User: A lone tryptophan marks a mostly helical site on Alba, a DNA/RNA-binding protein from a Candidatus Bathyarchaeota archaeon.

The target sequence is: MGSQLDTIKVGKKEVWAYVTACITSFNSGCKELTIRARGDAISKAVDVVNSLERSFLKKIDIKDIKISSDELEDGDKKIWKSAIEIRIAIS

The starting 68-residue minibinder is: SEEEEEEDAEELRKKLEEALEELQKFFKKNPGALLNDDEDNEEIDKKLKKLFERFMEAVEKIQEAEQQ

This is the structural model for those sequences.
Amino acid sequence: MGSQLDTIKVGKKEVWAYVTACITSFNSGCKELTIRARGDAISKAVDVVNSLERSFLKKIDIKDIKISSDELEDGDKKIWKSAIEIRIAIS
Amino acid sequence: SEEEEEEDAEELRKKLEEALEELQKFFKKNPGALLNDDEDNEEIDKKLKKLFERFMEAVEKIQEAEQQ
Repeated sequence: MGSQLDTIKVGKKEVWAYVTACITSFNSGCKELTIRARGDAISKAVDVVNSLERSFLKKIDIKDIKISSDELEDGDKKIWKSAIEIRIAIS
Repeated sequence: SEEEEEEDAEELRKKLEEALEELQKFFKKNPGALLNDDEDNEEIDKKLKKLFERFMEAVEKIQEAEQQ
């Protein structure tokens, strides 16, 4: 099938879209997902996790939270963006 | 009356399973649904939102039945 992911990058779509993808992946047999976001999307990534906990189908266990500052290149320039990686699992 | 209000726990479970299957089919047909935010995704986003709403309705009905 190949449509299920173990890593979800949070971008410009609304929170519900990422929540739905997480639920679908967990229901397809995934036990653990990683939620990644940079910059403005970081607060949305947290909202995704909180919304999953409210969906109540299964208990969500937050396994790890990492924060970092990613170095990105834009042509000749170097820029830095805050980043988050949240590892979640179902029990 | 009491059995009639609780009836069809199997039917509620079946509706939830159907909603989940529709979501799985959606992501299989639309593997890039989460990637690009271009205008071309508006119809895909509307479809996904409807499927999500149906899933949440099924969840709410099960929650209501379990609280009774």

How should I read the effects of mutating this binder?

Model: The structures are computed, so every effect on binding is a prediction, not a measurement. Each round is compared with the baseline, the best design so far.

User: What about F55L and V59D in helix 3? Phe55 rests on target Ile23, and Val59 on target Leu57.

Model: Predicted binding is about the same, so the baseline stays. Both replacements keep those contacts. Leu55 adds target Leu57, and Asp59 hydrogen-bonds to the target's Phe56 backbone, without evident benefit.

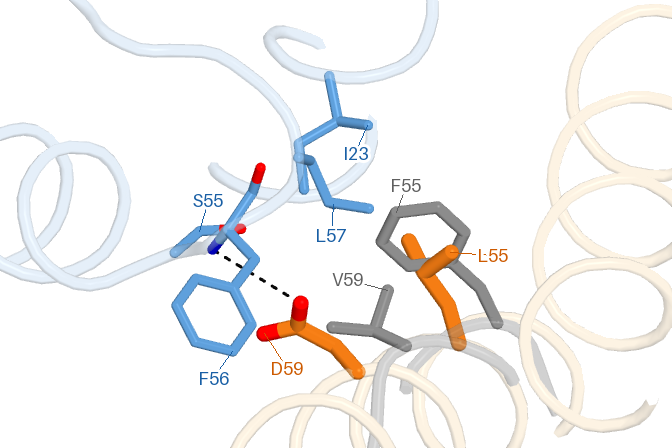
F55L and V59D, with old side chains gray, new ones orange, and target Ile23, Phe56 and Leu57 blue. In every panel, a dashed line is a polar contact in that particular model; the description keeps to bonds found in a majority of the models.

User: And F27Y, L34Y and L48E? Phe27 covers target Thr20, Ala21 and Thr24; Leu34 meets target Ala17, Tyr18 and Ala21; Leu48 touches target Trp16 and Ala17.

Model: Predicted binding is weaker, and the binder cannot be placed reliably. Burying hydroxyls or a charge may be costly, but the three effects are inseparable.

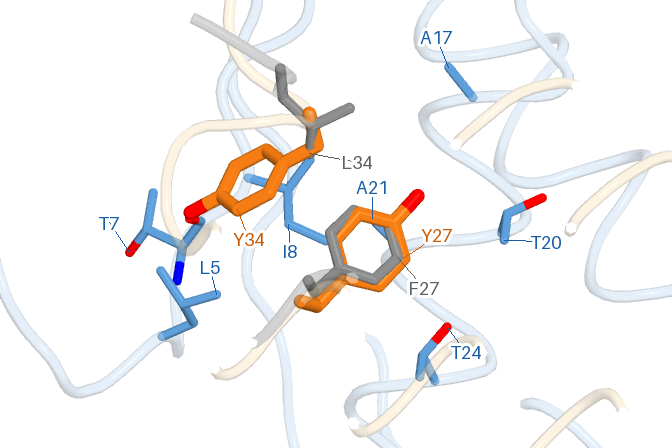
F27Y and L34Y near target Ala17, Thr20, Ala21 and Thr24.

User: What of Q24T, F26T and Q63K? Gln24 touches target Thr24 and hydrogen-bonds to target Ser28; the others lack steady contacts.

Model: Predicted binding is much stronger, making this the baseline. Binder Thr24 still touches target Thr24 but hydrogen-bonds to target Asn27, while Lys63 bonds to the target's Arg54 backbone. Either bond could contribute; binder Thr26 has no steady partner.

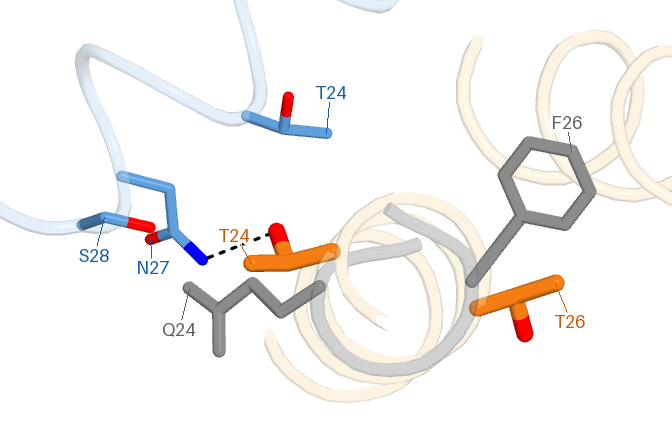
Q24T and F26T with target Thr24, Asn27 and Ser28.

User: How does L23N fare? In helix 1, Leu23 lies against target Thr20 and Thr24.

Model: It leaves predicted binding much weaker, with no dependable placement. Leucine probably shields the threonines' methyl groups, a job ill suited to a polar amide.

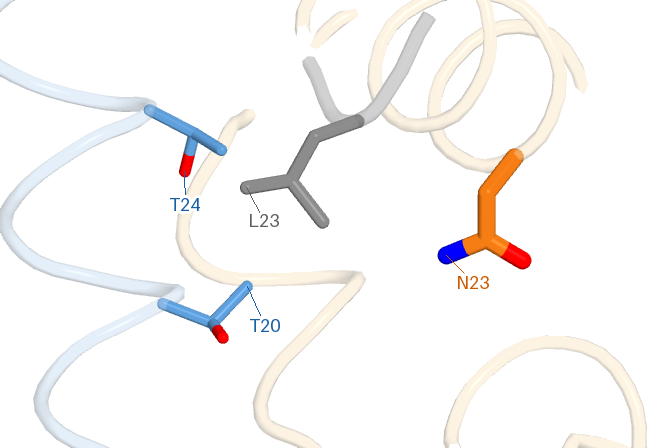
L23N laid onto the earlier pose, beside target Thr20 and Thr24.

User: What about E21H, D40W and F52A? Glu21 has no steady contact, Asp40 grazes target Lys13, and Phe52 sits against target Trp16 and Val19.

Model: Predicted binding weakens. Ala52 touches target Thr20 instead, while contacts at the other two positions are unchanged. Losing the large ring is the likeliest cause.

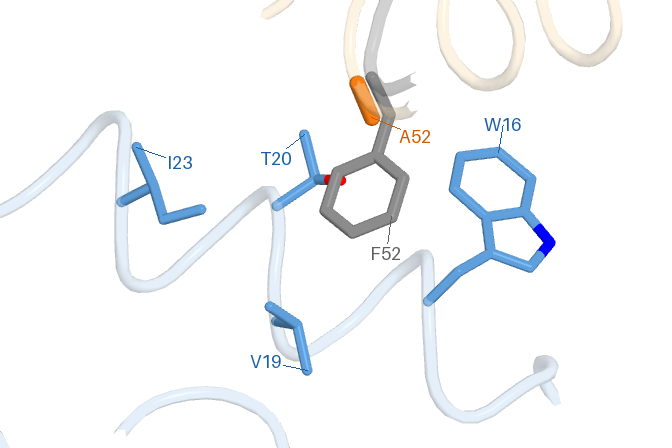
F52A with target Trp16, Val19 and Thr20.

User: And D37E, F52V and M56Q? Loop residue Asp37 touches target Gly11 and bonds to the Lys12 backbone. Phe52 meets target Trp16 and Val19, and Met56 target Ser55.

Model: Here predicted binding is much weaker. Glu37 keeps the backbone bond, Gln56 hydrogen-bonds to target Ser51 and Ser55, and Val52 shifts to target Thr20. The added bonds may not repay lost aromatic packing.

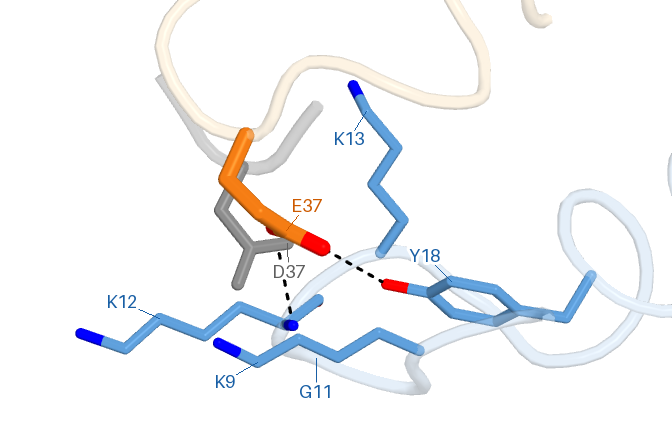
D37E beside target Gly11 and Lys12.

User: What do I62M and K63Q do? Ile62 contacts target Leu57, and Lys63 bonds to the target's Arg54 backbone.

Model: Predicted binding barely changes, and neither is kept. Met62 loses its contact, but Gln63 preserves the bond, suggesting it needs no positive charge.

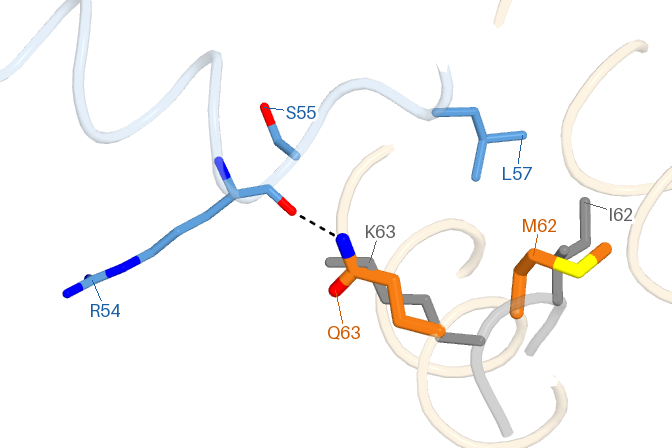
I62M and K63Q with target Arg54 and Leu57.

User: How about L34V and L48Q? Leu34 in helix 2 touches target Trp16, Ala17 and Thr20; Leu48 also meets that tryptophan.

Model: Predicted binding is stronger, so both join the baseline. Val34 keeps target Trp16 and Ala17, and Gln48 stays on Trp16. Binder Leu35 gains target Ala17, and binder Lys28 gains target Thr24. The smaller valine may let its neighbors settle closer, though neither mutation is isolated.

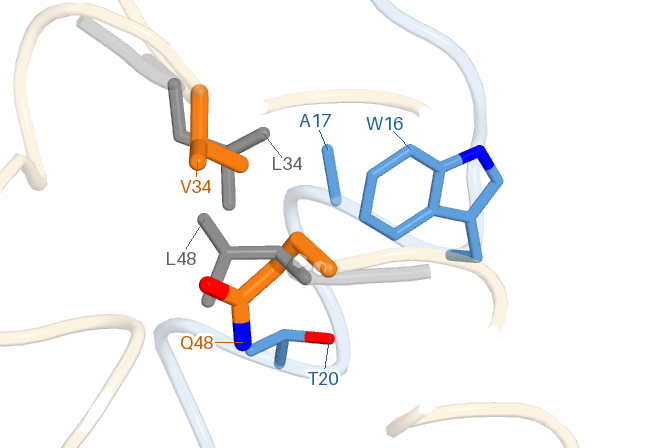
L34V and L48Q with target Trp16, Ala17 and Thr20.

User: And A33M, L35R and F55W? Ala33's backbone bonds to target Lys13, Leu35 covers target Ala17, Tyr18 and Ala21, and Phe55 meets target Ile23.

Model: This round makes predicted binding much weaker. Met33 reaches target Trp16, and Trp55 adds target Phe56 and a bond to the Ser55 backbone. However, Arg35 leaves its patch and binder Val34 loses its contacts, suggesting that added charge or bulk dislodges helix 2.

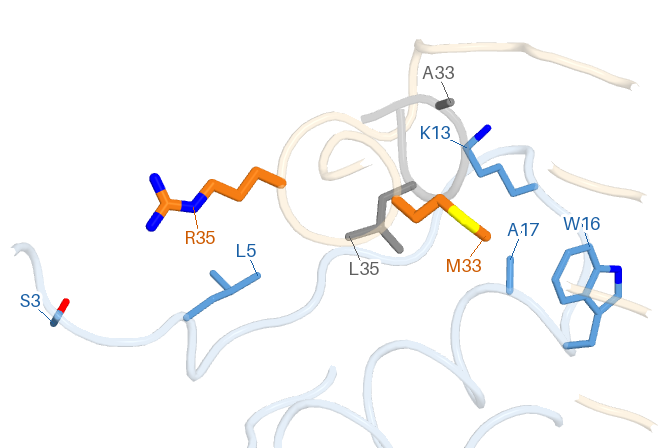
A33M and L35R near target Ser3, Leu5 and Trp16, with the old binder laid onto the new pose.

User: What about L16Y and K49L? Leu16 touches target Leu57; Lys49 lies on target Trp16 and forms a salt bridge with target Glu14.

Model: Predicted binding holds level, and the baseline stands. Both replacements keep the packing, so the lost salt bridge seems dispensable here.

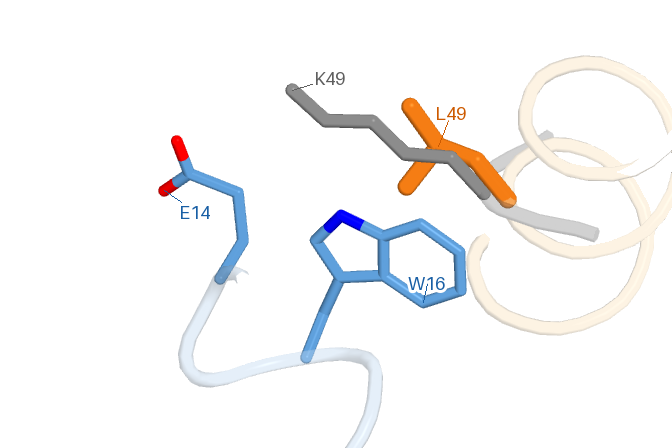
K49L beside target Glu14 and Trp16.

User: And D37M, F52Y and K63D? Asp37 and Lys63 bond to the target backbone at Lys12 and Arg54, respectively; Phe52 contacts target Trp16 and Val19.

Model: Much weaker predicted binding follows. Tyr52 keeps its partners, but both hydrogen bonds vanish. Aspartate at 63 cannot donate to a backbone carbonyl, which may be part of the cost.

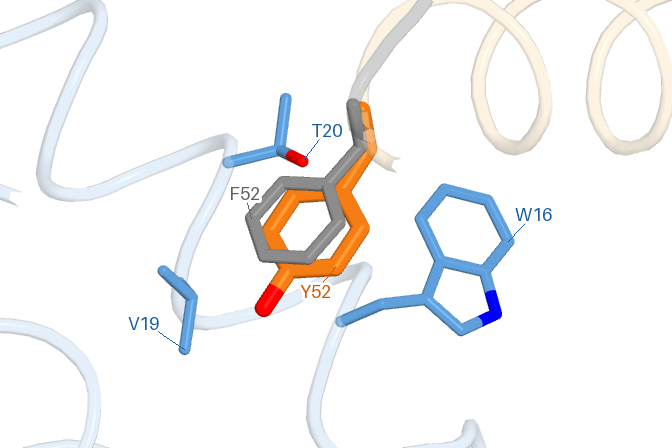
F52Y with target Trp16, Val19 and Thr20.

User: What of L16I and K63L? Leu16 meets target Leu57, and Lys63 has its bond to target Arg54.

Model: Predicted binding comes out weaker. Ile16 only brushes its partner, and Leu63 trades the bond for contact with target Phe56. That fits a preference for a hydrogen-bond donor at 63, although either mutation could matter.

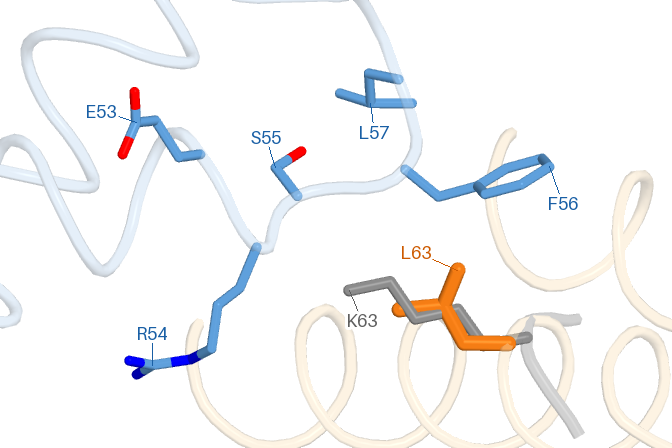
K63L near target Arg54 and Phe56.

User: How about F27L? Phe27 spans target Thr20, Ala21 and Thr24.

Model: Predicted binding becomes much weaker. Leu27 misses target Thr20, and binder Lys28 and Val34 lose contacts too. The broad ring probably covers these small side chains in a way leucine cannot.

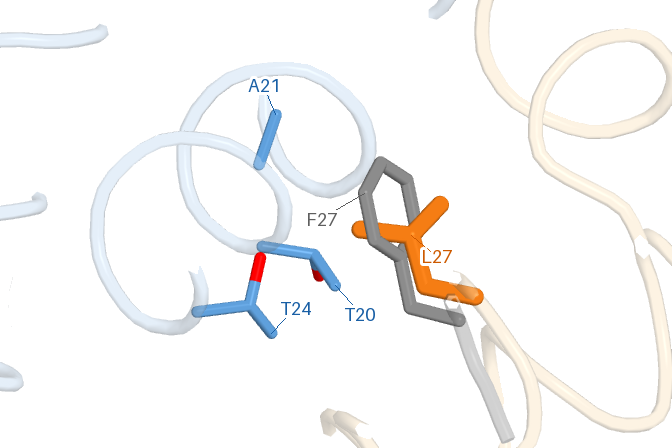
F27L with target Thr20, Ala21 and Thr24.

User: And L35M, E39D and V59D? Leu35 covers target Ala17, Tyr18 and Ala21, Glu39's backbone bonds to target Lys13, and Val59 touches target Ser55.

Model: Together they make predicted binding much weaker. Met35 slides toward target Leu5 and Ile8, Asp39 keeps its bond, and Asp59 bonds to the target's Phe56 backbone. Since V59D appeared in a neutral round earlier, the shift at 35 is a plausible but unproven cause.

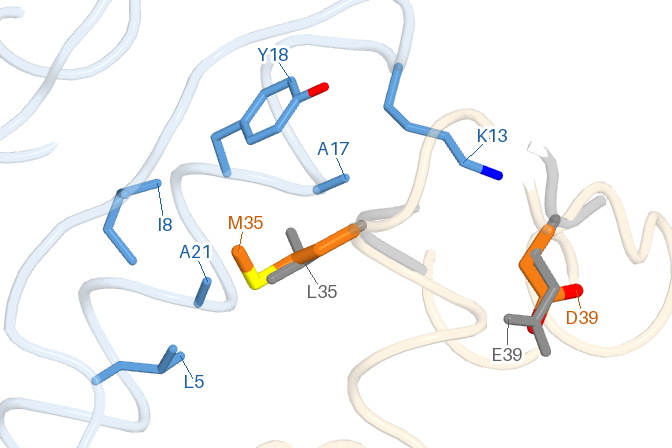
L35M and E39D with target Leu5, Ile8, Lys13 and Ala21.

User: What does F55Y do? Phe55 rests on target Ile23.

Model: Predicted binding is stronger, and this becomes the baseline. Tyr55 keeps that contact while touching target Ser55 and hydrogen-bonding to its backbone. The hydroxyl likely adds an anchor without sacrificing the ring's fit.

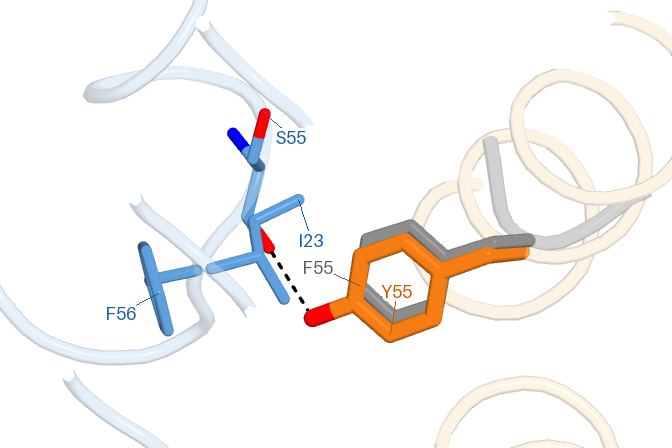
F55Y beside target Ile23, Ser55 and Phe56.

User: And D37N with M56S? Asp37 meets target Gly11 and Lys12; Met56 lies along target Arg54 and Ser55.

Model: The pair gives weaker predicted binding. Asn37 keeps the backbone bond but loses target Gly11, and Ser56 scarcely reaches target Ser55. Reduced packing may explain it.

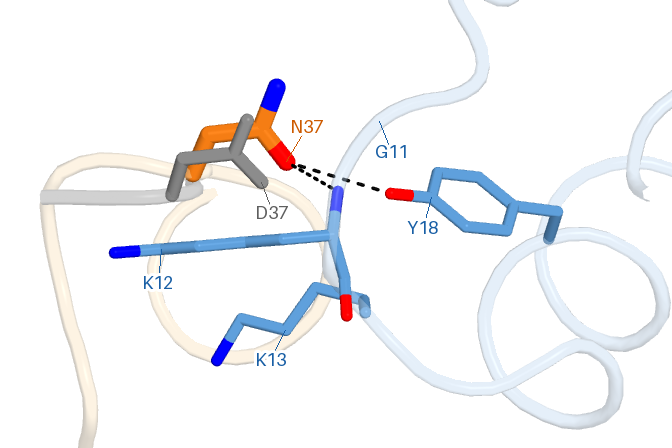
D37N near target Gly11 and Lys12.

User: How about R13F and K46A? Arg13 grazes target Leu57, and Lys46 has no steady partner.

Model: Predicted binding is essentially unchanged, so neither is adopted. Both positions remain peripheral.

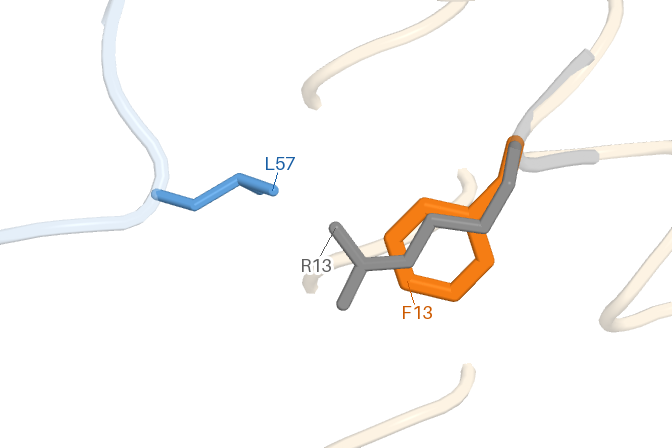
R13F with target Leu57.

User: And E66R? Glu66, near the end of helix 3, makes no lasting contact.

Model: Predicted binding stays similar, and the baseline remains. Arg66 only skims target Leu57, probably too lightly to matter.

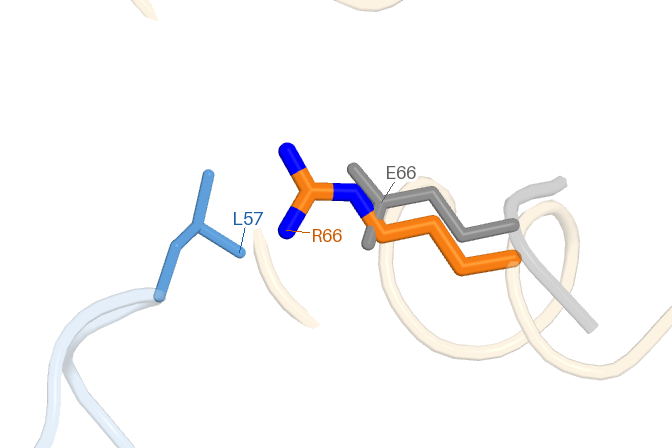
E66R with target Leu57.

User: What about D37P and D45L? Asp37 touches target Gly11 and bonds to the Lys12 backbone; Asp45 brushes target Lys13 and Trp16.

Model: There is little change in predicted binding, and neither is kept. Pro37 loses the bond while Leu45 settles on target Trp16. The effects may cancel, or the bond may matter little.

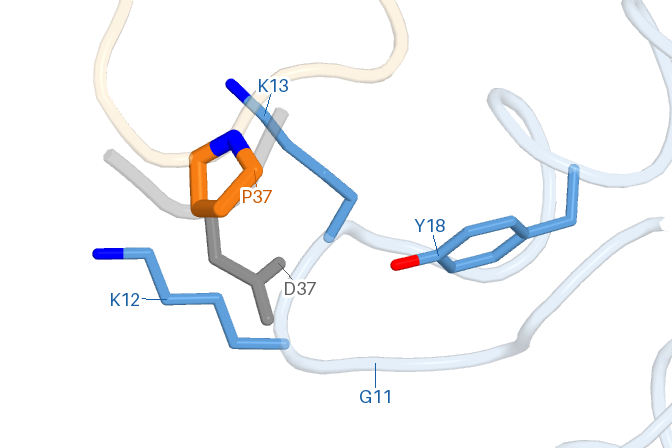
D37P near target Gly11, Lys12 and Lys13.

User: Which design is best overall?

Model: The one carrying Q24T, F26T, L34V, L48Q, F55Y and Q63K, whose predicted binding is much stronger than at the start.

Its sequence is: SEEEEEEDAEELRKKLEEALEELTKTFKKNPGAVLNDDEDNEEIDKKQKKLFERYMEAVEKIKEAEQQ

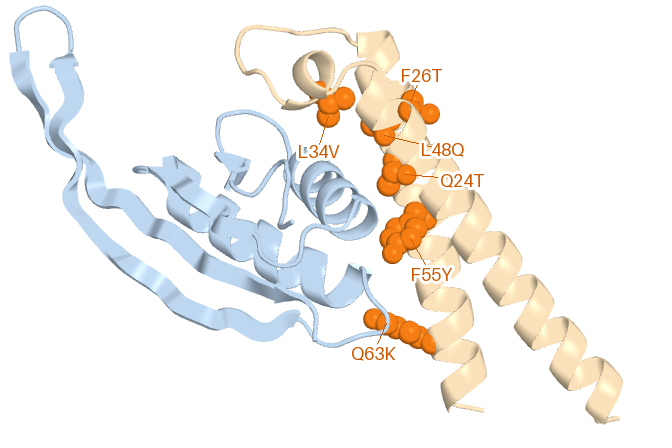
The final complex, with the target pale blue, the binder pale orange and mutated side chains as orange spheres.

User: What does this target want from a binder?

Model: The predictions favor nonpolar cover over the target helix from Trp16 to Thr24. Single mutations make the clearest case for binder Leu23 and Phe27 there, and for Tyr55, which combines packing on target Ile23 with a backbone hydrogen bond.

Combined mutations more tentatively support binder Phe52 against target Trp16 and Val19, Val34 and Leu35 over target Ala17, and Gln48 beside the tryptophan. They also point to binder Thr24 near target Asn27, a long Met56, and a donor at 63 for the target's Arg54 backbone.

The predictions disfavor a polar residue at binder position 23 or a smaller one at 27 and, less certainly, shrinking 52 or charging 35. Extra hydrogen bonds seem most useful when the existing packing survives.